The target is cyclic pyranopterin monophosphate synthase: MAGGGPERDQDHLTHLDASGSASMVDVGDKAVTRRSATVTGEVKMHADTLALILSGNAKKGDVIATARIAGIMAAKRTHELIPLCHPLLLSKISVDIEPDHALPGLKVSATATVTGQTGVEMEAMTACSVACLTIYDMAKAVDRGMEIGRIHLAEKLGGRSGHYVAGPENAPKEP

The starting antibody Fv, numbered sequentially along each chain: VH: QVQLVQSGAEVKKPGASVKVSCKASGYTLKYVLIHWVRQAPGQGLEWMGYILINSGLKKYNEKFKGKATMTSDTSASTAYMELSSLRSDDTAVYYCARLRKKHIAFAYWGQGTTVTVSS VL: DIVMTQSPSTLSASVGDRVTITCKASQSIDDNVAWYQQKPGKAPKLLISDATSLESGVPSRFSGSGSGTEFTLTISSLQPDDFATYFCQQDDIPRPTFGQGTKLEIK

Backbone model:
Amino acid sequence: MAGGGPERDQDHLTHLDASGSASMVDVGDKAVTRRSATVTGEVKMHADTLALILSGNAKKGDVIATARIAGIMAAKRTHELIPLCHPLLLSKISVDIEPDHALPGLKVSATATVTGQTGVEMEAMTACSVACLTIYDMAKAVDRGMEIGRIHLAEKLGGRSGHYVAGPENAPKEP
Amino acid sequence: QVQLVQSGAEVKKPGASVKVSCKASGYTLKYVLIHWVRQAPGQGLEWMGYILINSGLKKYNEKFKGKATMTSDTSASTAYMELSSLRSDDTAVYYCARLRKKHIAFAYWGQGTTVTVSS
Amino acid sequence: DIVMTQSPSTLSASVGDRVTITCKASQSIDDNVAWYQQKPGKAPKLLISDATSLESGVPSRFSGSGSGTEFTLTISSLQPDDFATYFCQQDDIPRPTFGQGTKLEIK
């Protein structure tokens, strides 16, 4: 039994031919699908802090650009941070950070995409979370009261469970 | 490189209004933060508020709420401050000022606009 | 709001003198202080940021010190061009406040 590694994790489709003999379904045929997940969150802050960030005057540098990079890097290292996550080769990771003047603060949206056999919700969660943490760290000297919140799965595409979109009734309620 | 050019001196009668402009040049950012500072004759500097051009964010020093109205024109990269119901104690030099990138001190100042209110 | 109190209000000095201007904050502001020079009819000019950082093009005879609540501007050897009014400013964004100013006059 010295061969390649065992195939352990999939249902075999067994098909009886016309003679009644069982035939093995090639487990190597499990579909590789395009899967994506989008997580959104926010960092609520004083309007004054937001003005400072948007104008590029924060002392620690360009807050938005740095947070975007930090989130992207963190998504790639999700398996190092979340003990039960396996390494994934992401085909795309994006982190978009936009001002929300009514909040006031920054809205963070992280989207992770893979072509593979597993979903990417935790990679998007990690990207969004670390982007929010980076925003807080870089601006905390001027606004200690910033609040990171509402980090949630907003949309999921692909895989066995199909298309998911968070509805208004499923959105987190403000405390 | 960064320059702030203000509109010229104004002489007004009590009860009138005046609109001071501040044109910013030499910037590379989408949002331009403009602060307004006044200096009455023989007096110190007094922060009036800020406006973030291309955003709508603005904040007034409470002392000047109802007196000052800040607006902007993104396409002209220009901030405006309108002073209403002018009184003689509104006589001052009005400056616009801007922070240096990654600093919170006013590195760039307009030349000032003198507003004189007299009957 | 953070109140910045300067002393003295007026300072008479001669060319070559060492002068010191003090600014006190009503609460701790770390090193968040700027110093400005203003000549009659001109806009203020930034001299020092972050309590001690000399702006480019400002003569080395100017220096700043302090942290927390007490800050000083020092001119080590006064020159004719230094006769002006000086302001401190706390730069705790977004609500800056200025000291009332110190007029440095020729004796």

Every structure and every effect on binding here comes from computation, not from an experiment.

## Variant 1: VL I93S

VL I93, in CDR-L3, rests against target V142. The I93S replacement is predicted to boost affinity over the starting design, so it becomes the reference, the design that later variants build on and are compared with. The serine has no stable partner on the target, and the contacts don't explain the gain.

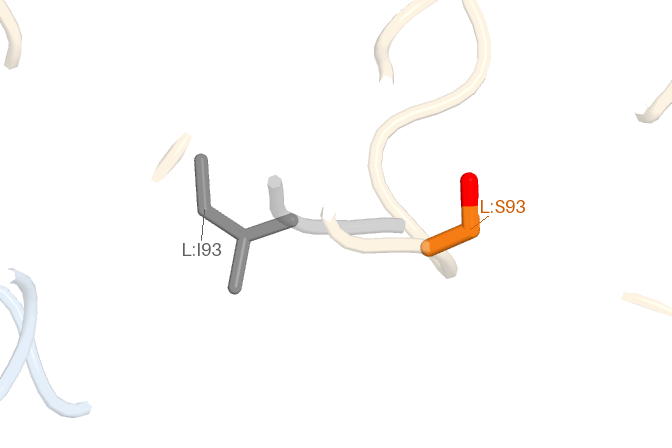
VL I93S, with the old binder overlaid on the new pose: old side chain gray, new one orange, and no target residue (blue in other close-ups) near enough to draw. Each close-up shows one of several predicted models, with close polar atoms joined by dashes; only those that persist from model to model count as bonds in the text.

## Variant 2: VH L33I and L52W

VH L33 touches target S55, while VH L52 lies against A51 and L54 in the same target helix. Given both replacements, the variant is expected to fall far short of the reference. It has no reliable modelled placement. Tryptophan may be too bulky against the helix, but L33I could also be responsible.

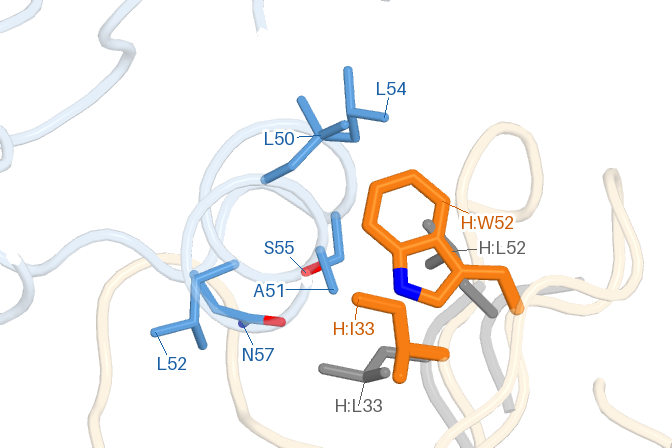
VH L33I and L52W overlaid on the reference pose, near target A51, L54 and S55.

## Variant 3: VH Y50V

VH Y50, in CDR-H2, hydrogen-bonds to target D48 and packs against both D48 and A51. For Y50V, predicted affinity declines sharply. No convincing complex emerges, plausibly because valine has neither the ring's reach nor the hydroxyl.

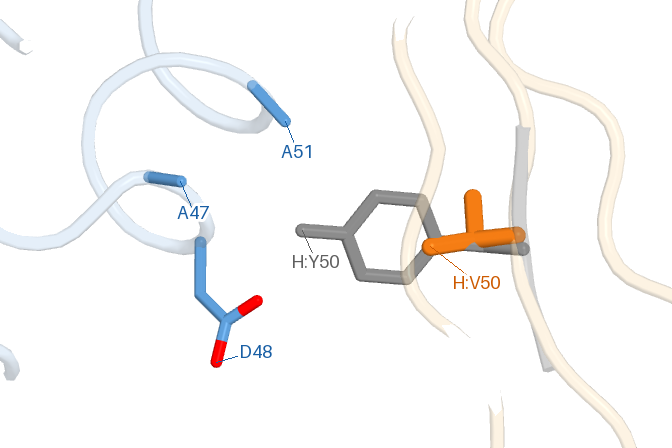
VH Y50V overlaid on the reference pose, beside target A47, D48 and A51.

## Variant 4: VH H103K and VL V33L

VH H103 only grazes target N57, and VL V33 makes no lasting target contact. Checked in silico, the pair looks like a wash, and the reference stays. The lysine still just brushes N57 and the leucine finds no partner, which probably explains the lack of effect.

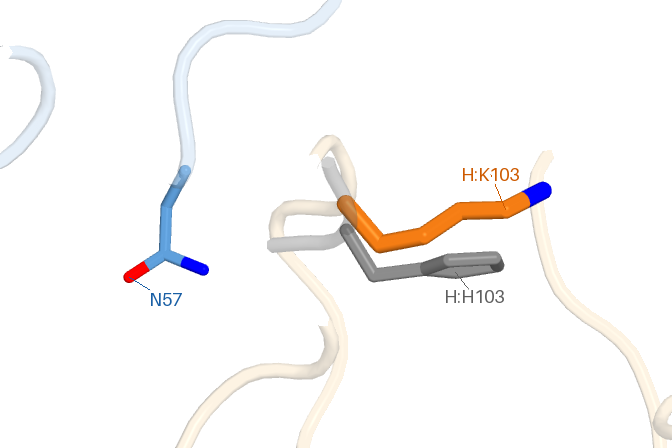
VH H103K beside target N57.

## Variant 5: VH L29N and G56P

In the reference, neither VH L29 in CDR-H1 nor VH G56 in CDR-H2 engages the target steadily. With both replacements introduced, computed affinity rises substantially, and both carry forward.

VH N29 hydrogen-bonds to the backbone of target L54 and S55, and VH P56 leans on target H101. An amide suits the exposed backbone at a helix end, while proline may stiffen its loop. Their contributions can't be separated here.

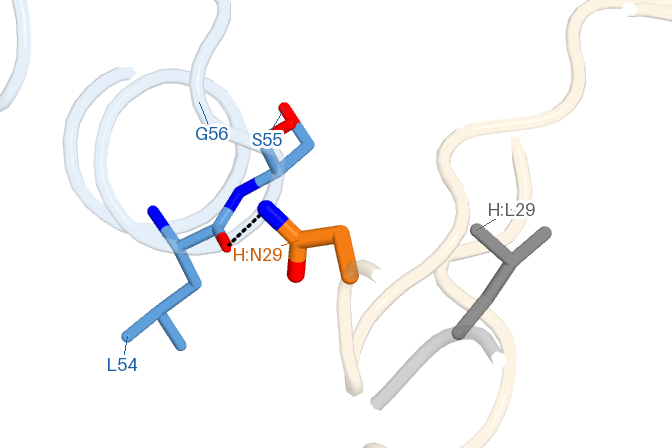
VH L29N near target L54, S55 and G56, with the old binder overlaid on the new pose.

## Variant 6: VH L52V and L57M

These CDR-H2 leucines cover the target helix, VH L52 at A51 and L54, and VH L57 at L50 and A51. In the model, the change seems to hurt badly.

Valine keeps only target A51, although methionine adds target A47 and H101. The hydrogen bonds from VH N29 to target L54 and from VH S55 to target H101 also disappear. The methionine's wider reach apparently doesn't cover these losses.

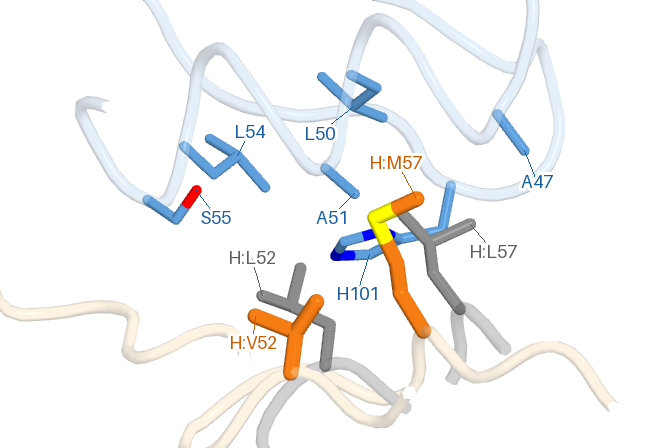
VH L52V and L57M among target A47, L50, A51, L54 and H101.

## Variant 7: VH S55Q and L57F

VH S55 hydrogen-bonds to target H101, and VH L57 sits on target L50 and A51. The replacements are predicted to compromise affinity severely. The binding geometry becomes uncertain. Both side chains grow, so crowding is plausible, though neither can be singled out.

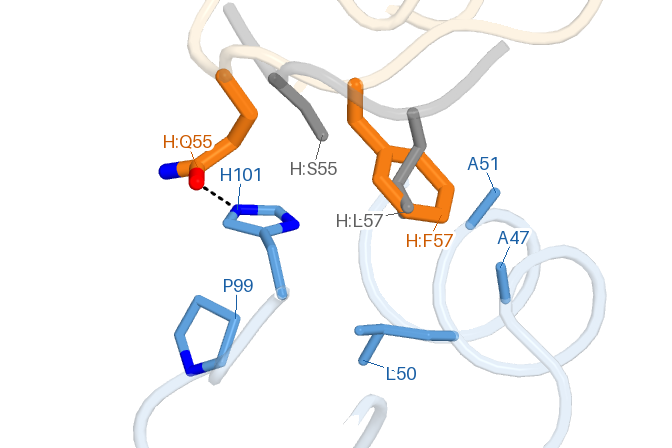
VH S55Q and L57F with target A47, L50, A51, P99 and H101.

## Variant 8: VH Y50N and R100N

VH Y50 engages target D48 and A51, while VH R100 makes a backbone hydrogen bond to target N57. Given these replacements, the variant is expected to bind less well than the reference.

VH N50 has no steady contact and VH N100 merely skims N57. Packing also goes between VH L33 and target S55, VH K102 and target G61, and VL P94 and target D48, suggesting a general loosening.

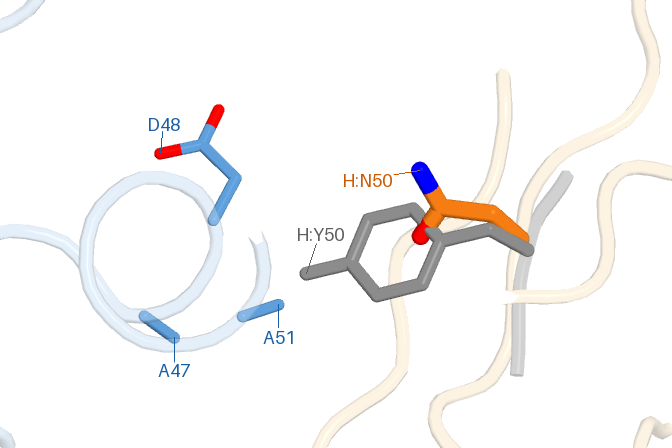
VH Y50N beside target A47, D48 and A51.

## Variant 9: VH L52I

VH L52 spans target A51 and L54. For the L52I variant, modelled affinity declines. Isoleucine retains A51 but loses L54, and target H101 trades its hydrogen bond with VH S55 for packing with VH L57. Since the side chains are isomers, shape is the likely cause: isoleucine branches closer to the backbone.

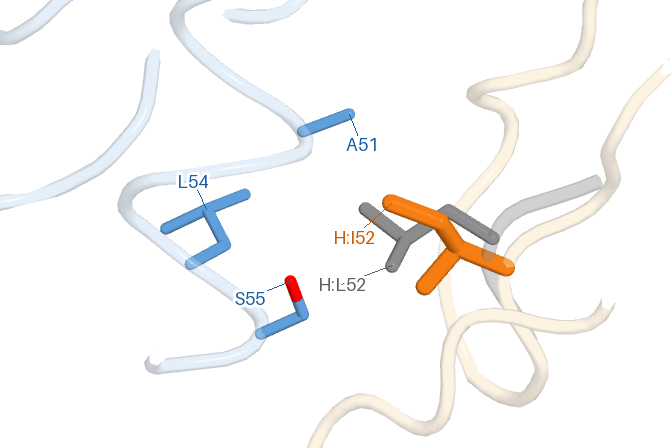
VH L52I against target A51, L54 and S55.

## Variant 10: VH Y31M

VH Y31, in CDR-H1, lies against target L54. Checked in silico, Y31M looks like a major downgrade. There is no dependable pose to inspect, but a flexible methionine may cover that leucine less effectively than a broad, rigid ring.

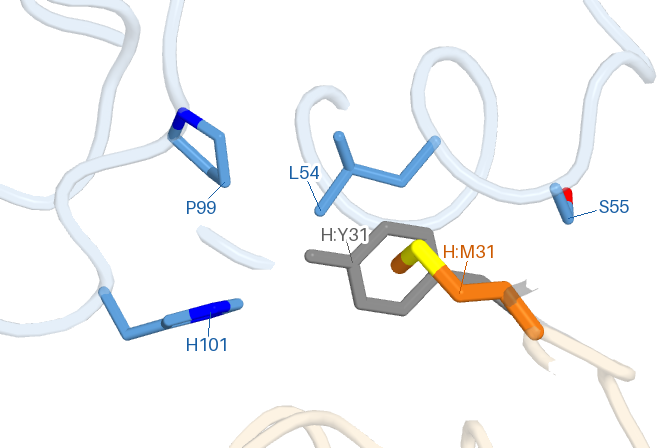
VH Y31M overlaid on the reference pose, near target L54, S55, P99 and H101.

## Variant 11: VH S55G and VL D91G

VH S55 hydrogen-bonds to target H101, while VL D91 hardly reaches target K59. With both glycines introduced, predicted affinity falls steeply.

Neither glycine holds a contact. VH L52 leaves target A51 and VH I104 leaves target K59, although VH K102 and VL D31 pick up that lysine and VH L57 reaches target H101. The missing hydrogen bond and extra loop flexibility could both contribute.

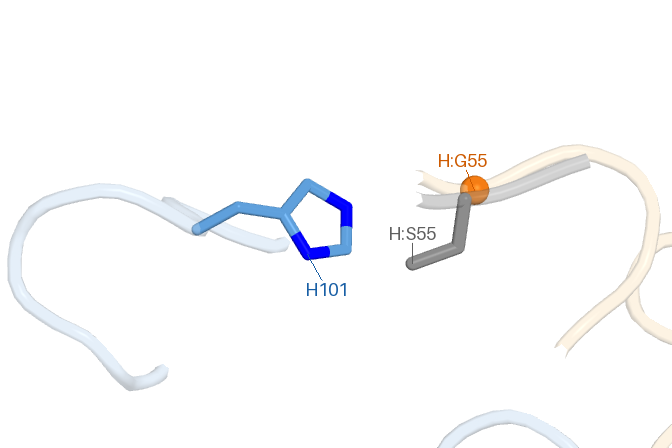
VH S55G beside target H101.

## Variant 12: VH Y50H and L57W

VH Y50 holds target D48, VH L57 touches target L50, and both meet target A51. Computationally, the change seems to hurt a great deal.

Histidine makes no stable contact, and tryptophan shifts to target A47, D48 and A51. VL D31 gains a salt bridge to target K59, but VH S55 loses its hydrogen bond, and VH K59 and VL P94 stop packing against target D48. Disruption around that aspartate is a likely cost.

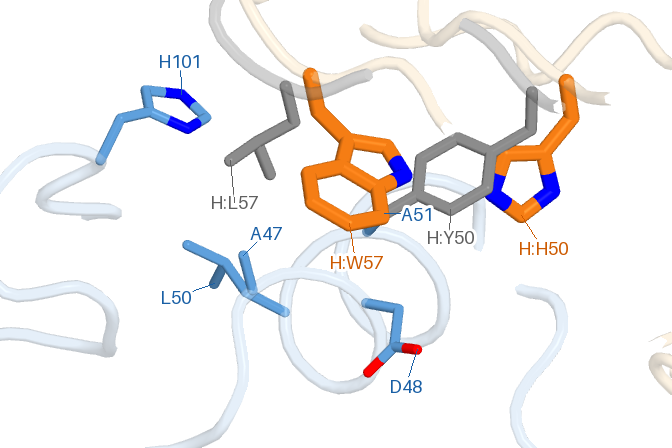
VH Y50H and L57W among target A47, D48, L50, A51 and H101.

## Variant 13: VL P94L

VL P94, in CDR-L3, touches target D48. The P94L replacement boosts predicted affinity and joins the reference.

Leucine keeps D48 and extends to target L52, probably burying more hydrophobic surface. Elsewhere, VH L52 adds target S55, VH L57 adds target H101, and VL D31 forms a salt bridge with target K59.

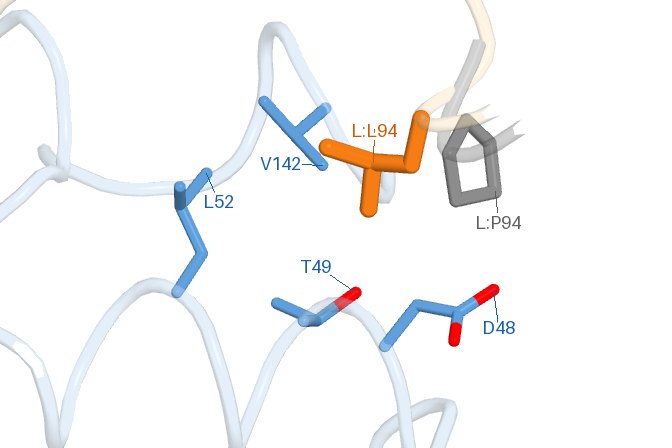
VL P94L with target D48, T49, L52 and V142.

## Variant 14: VH L99N

VH L99, in CDR-H3, packs against target N57. Given L99N, the variant is expected to roughly equal the reference, and it isn't kept. Asparagine preserves that packing. VH R100 loses its backbone hydrogen bond to N57 while VH K102 gains one to target G56, perhaps an even trade.

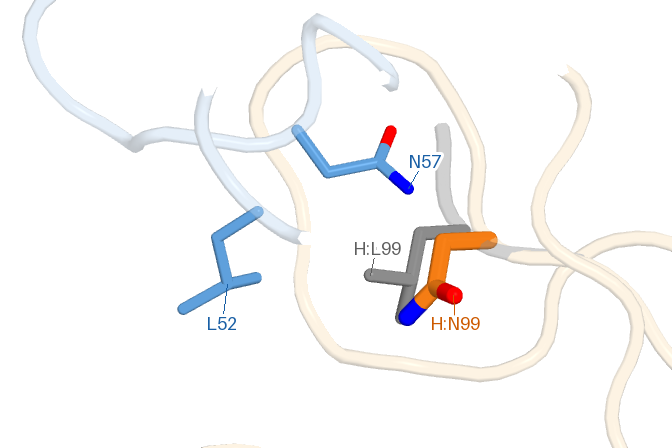
VH L99N near target L52 and N57.

## Variant 15: VH L99A and K102F

Both positions face a target loop, VH L99 at N57 and VH K102 at G61. For this variant, computed affinity improves, making it the new reference.

Alanine scarcely meets N57, but phenylalanine covers target G61 and D62. Backbone-to-backbone hydrogen bonds now link VH F102 to target G56 and VH H103 to target N57. Together, the replacements may let CDR-H3 settle more closely along the loop.

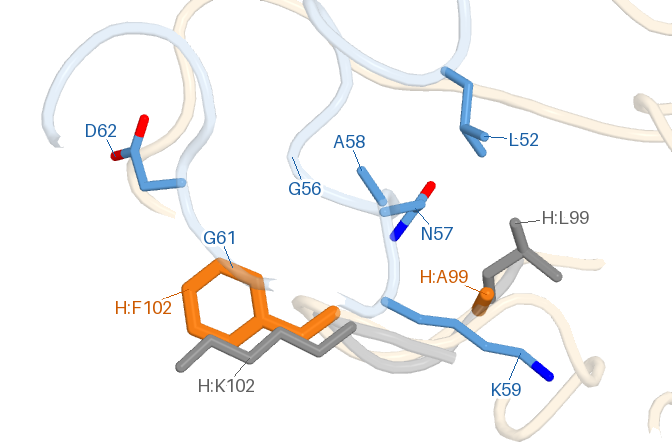
VH L99A and K102F with target residues including G56, N57, G61 and D62.

## Variant 16: VH L52V and VL N32D

VH L52 now touches target A51, L54 and S55, and VL N32 hydrogen-bonds to target K59. With both replacements introduced, predicted affinity holds about steady, and neither is kept.

Valine again reaches only A51, and VH H103 loses its backbone pairing with target N57. However, VL D32 forms a salt bridge with target K59 and VH L33 gains target A51. These gains may mask a cost from the shorter valine.

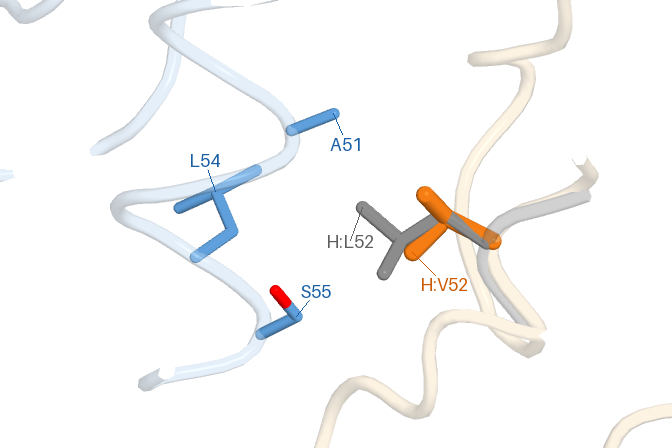
VH L52V against target A51, L54 and S55.

## Variant 17: VL N32E

This replacement acts alone on VL N32, the CDR-L1 hydrogen-bond partner of target K59. In the model, it seems to do next to nothing, so the reference stands. Glutamate makes a salt bridge, but VH I104 stops packing against the same lysine, possibly cancelling the benefit.

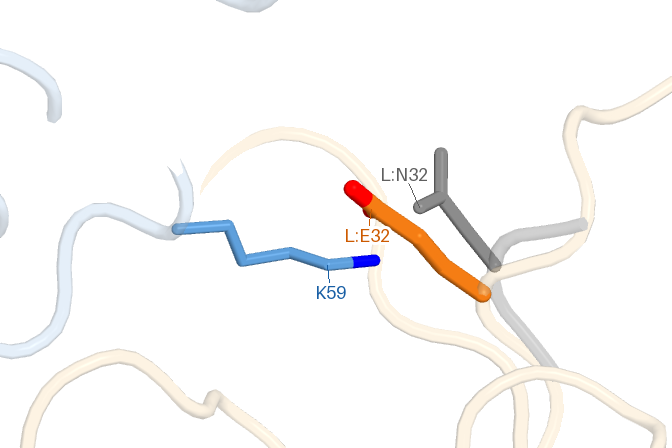
VL N32E beside target K59.

## What the predictions favor

Variant 15 is the best overall and is predicted to bind far better than the start. It carries VH L29N, G56P, L99A and K102F, plus VL I93S and P94L.

Its sequence: VH: QVQLVQSGAEVKKPGASVKVSCKASGYTNKYVLIHWVRQAPGQGLEWMGYILINSPLKKYNEKFKGKATMTSDTSASTAYMELSSLRSDDTAVYYCARARKFHIAFAYWGQGTTVTVSS VL: DIVMTQSPSTLSASVGDRVTITCKASQSIDDNVAWYQQKPGKAPKLLISDATSLESGVPSRFSGSGSGTEFTLTISSLQPDDFATYFCQQDDSLRPTFGQGTKLEIK

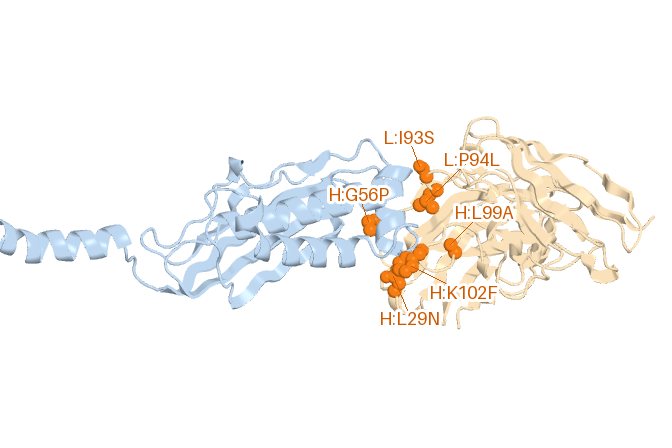
The final complex, with the target pale blue, the binder pale orange and side chains that differ from the start as orange spheres.

Along the target helix from A47 to S55, the predictions favor tyrosines at VH 31 and 50 and leucines at VH 52, VH 57 and VL 94, with VH L33 alongside. Polar contacts surround this packing: VH Y50 and K59 hold target D48, VH N29 bonds to the backbone at the helix end, and the small VH S55 meets target H101 beside VH P56.

On the target loop from G56 to D62, they favor backbone hydrogen bonds from CDR-H3, with a small residue at VH 99 paired with an aromatic at VH 102. Target K59 is already served by VH I104, VL N32 and VL D50, and an acid at VL 32 brings no net predicted gain.

Avoid giving up either tyrosine or putting isoleucine at VH 52. Be wary, too, of valine or tryptophan there, of replacing VH S55, and of methionine or aromatics at VH 57, though that evidence comes only from paired replacements.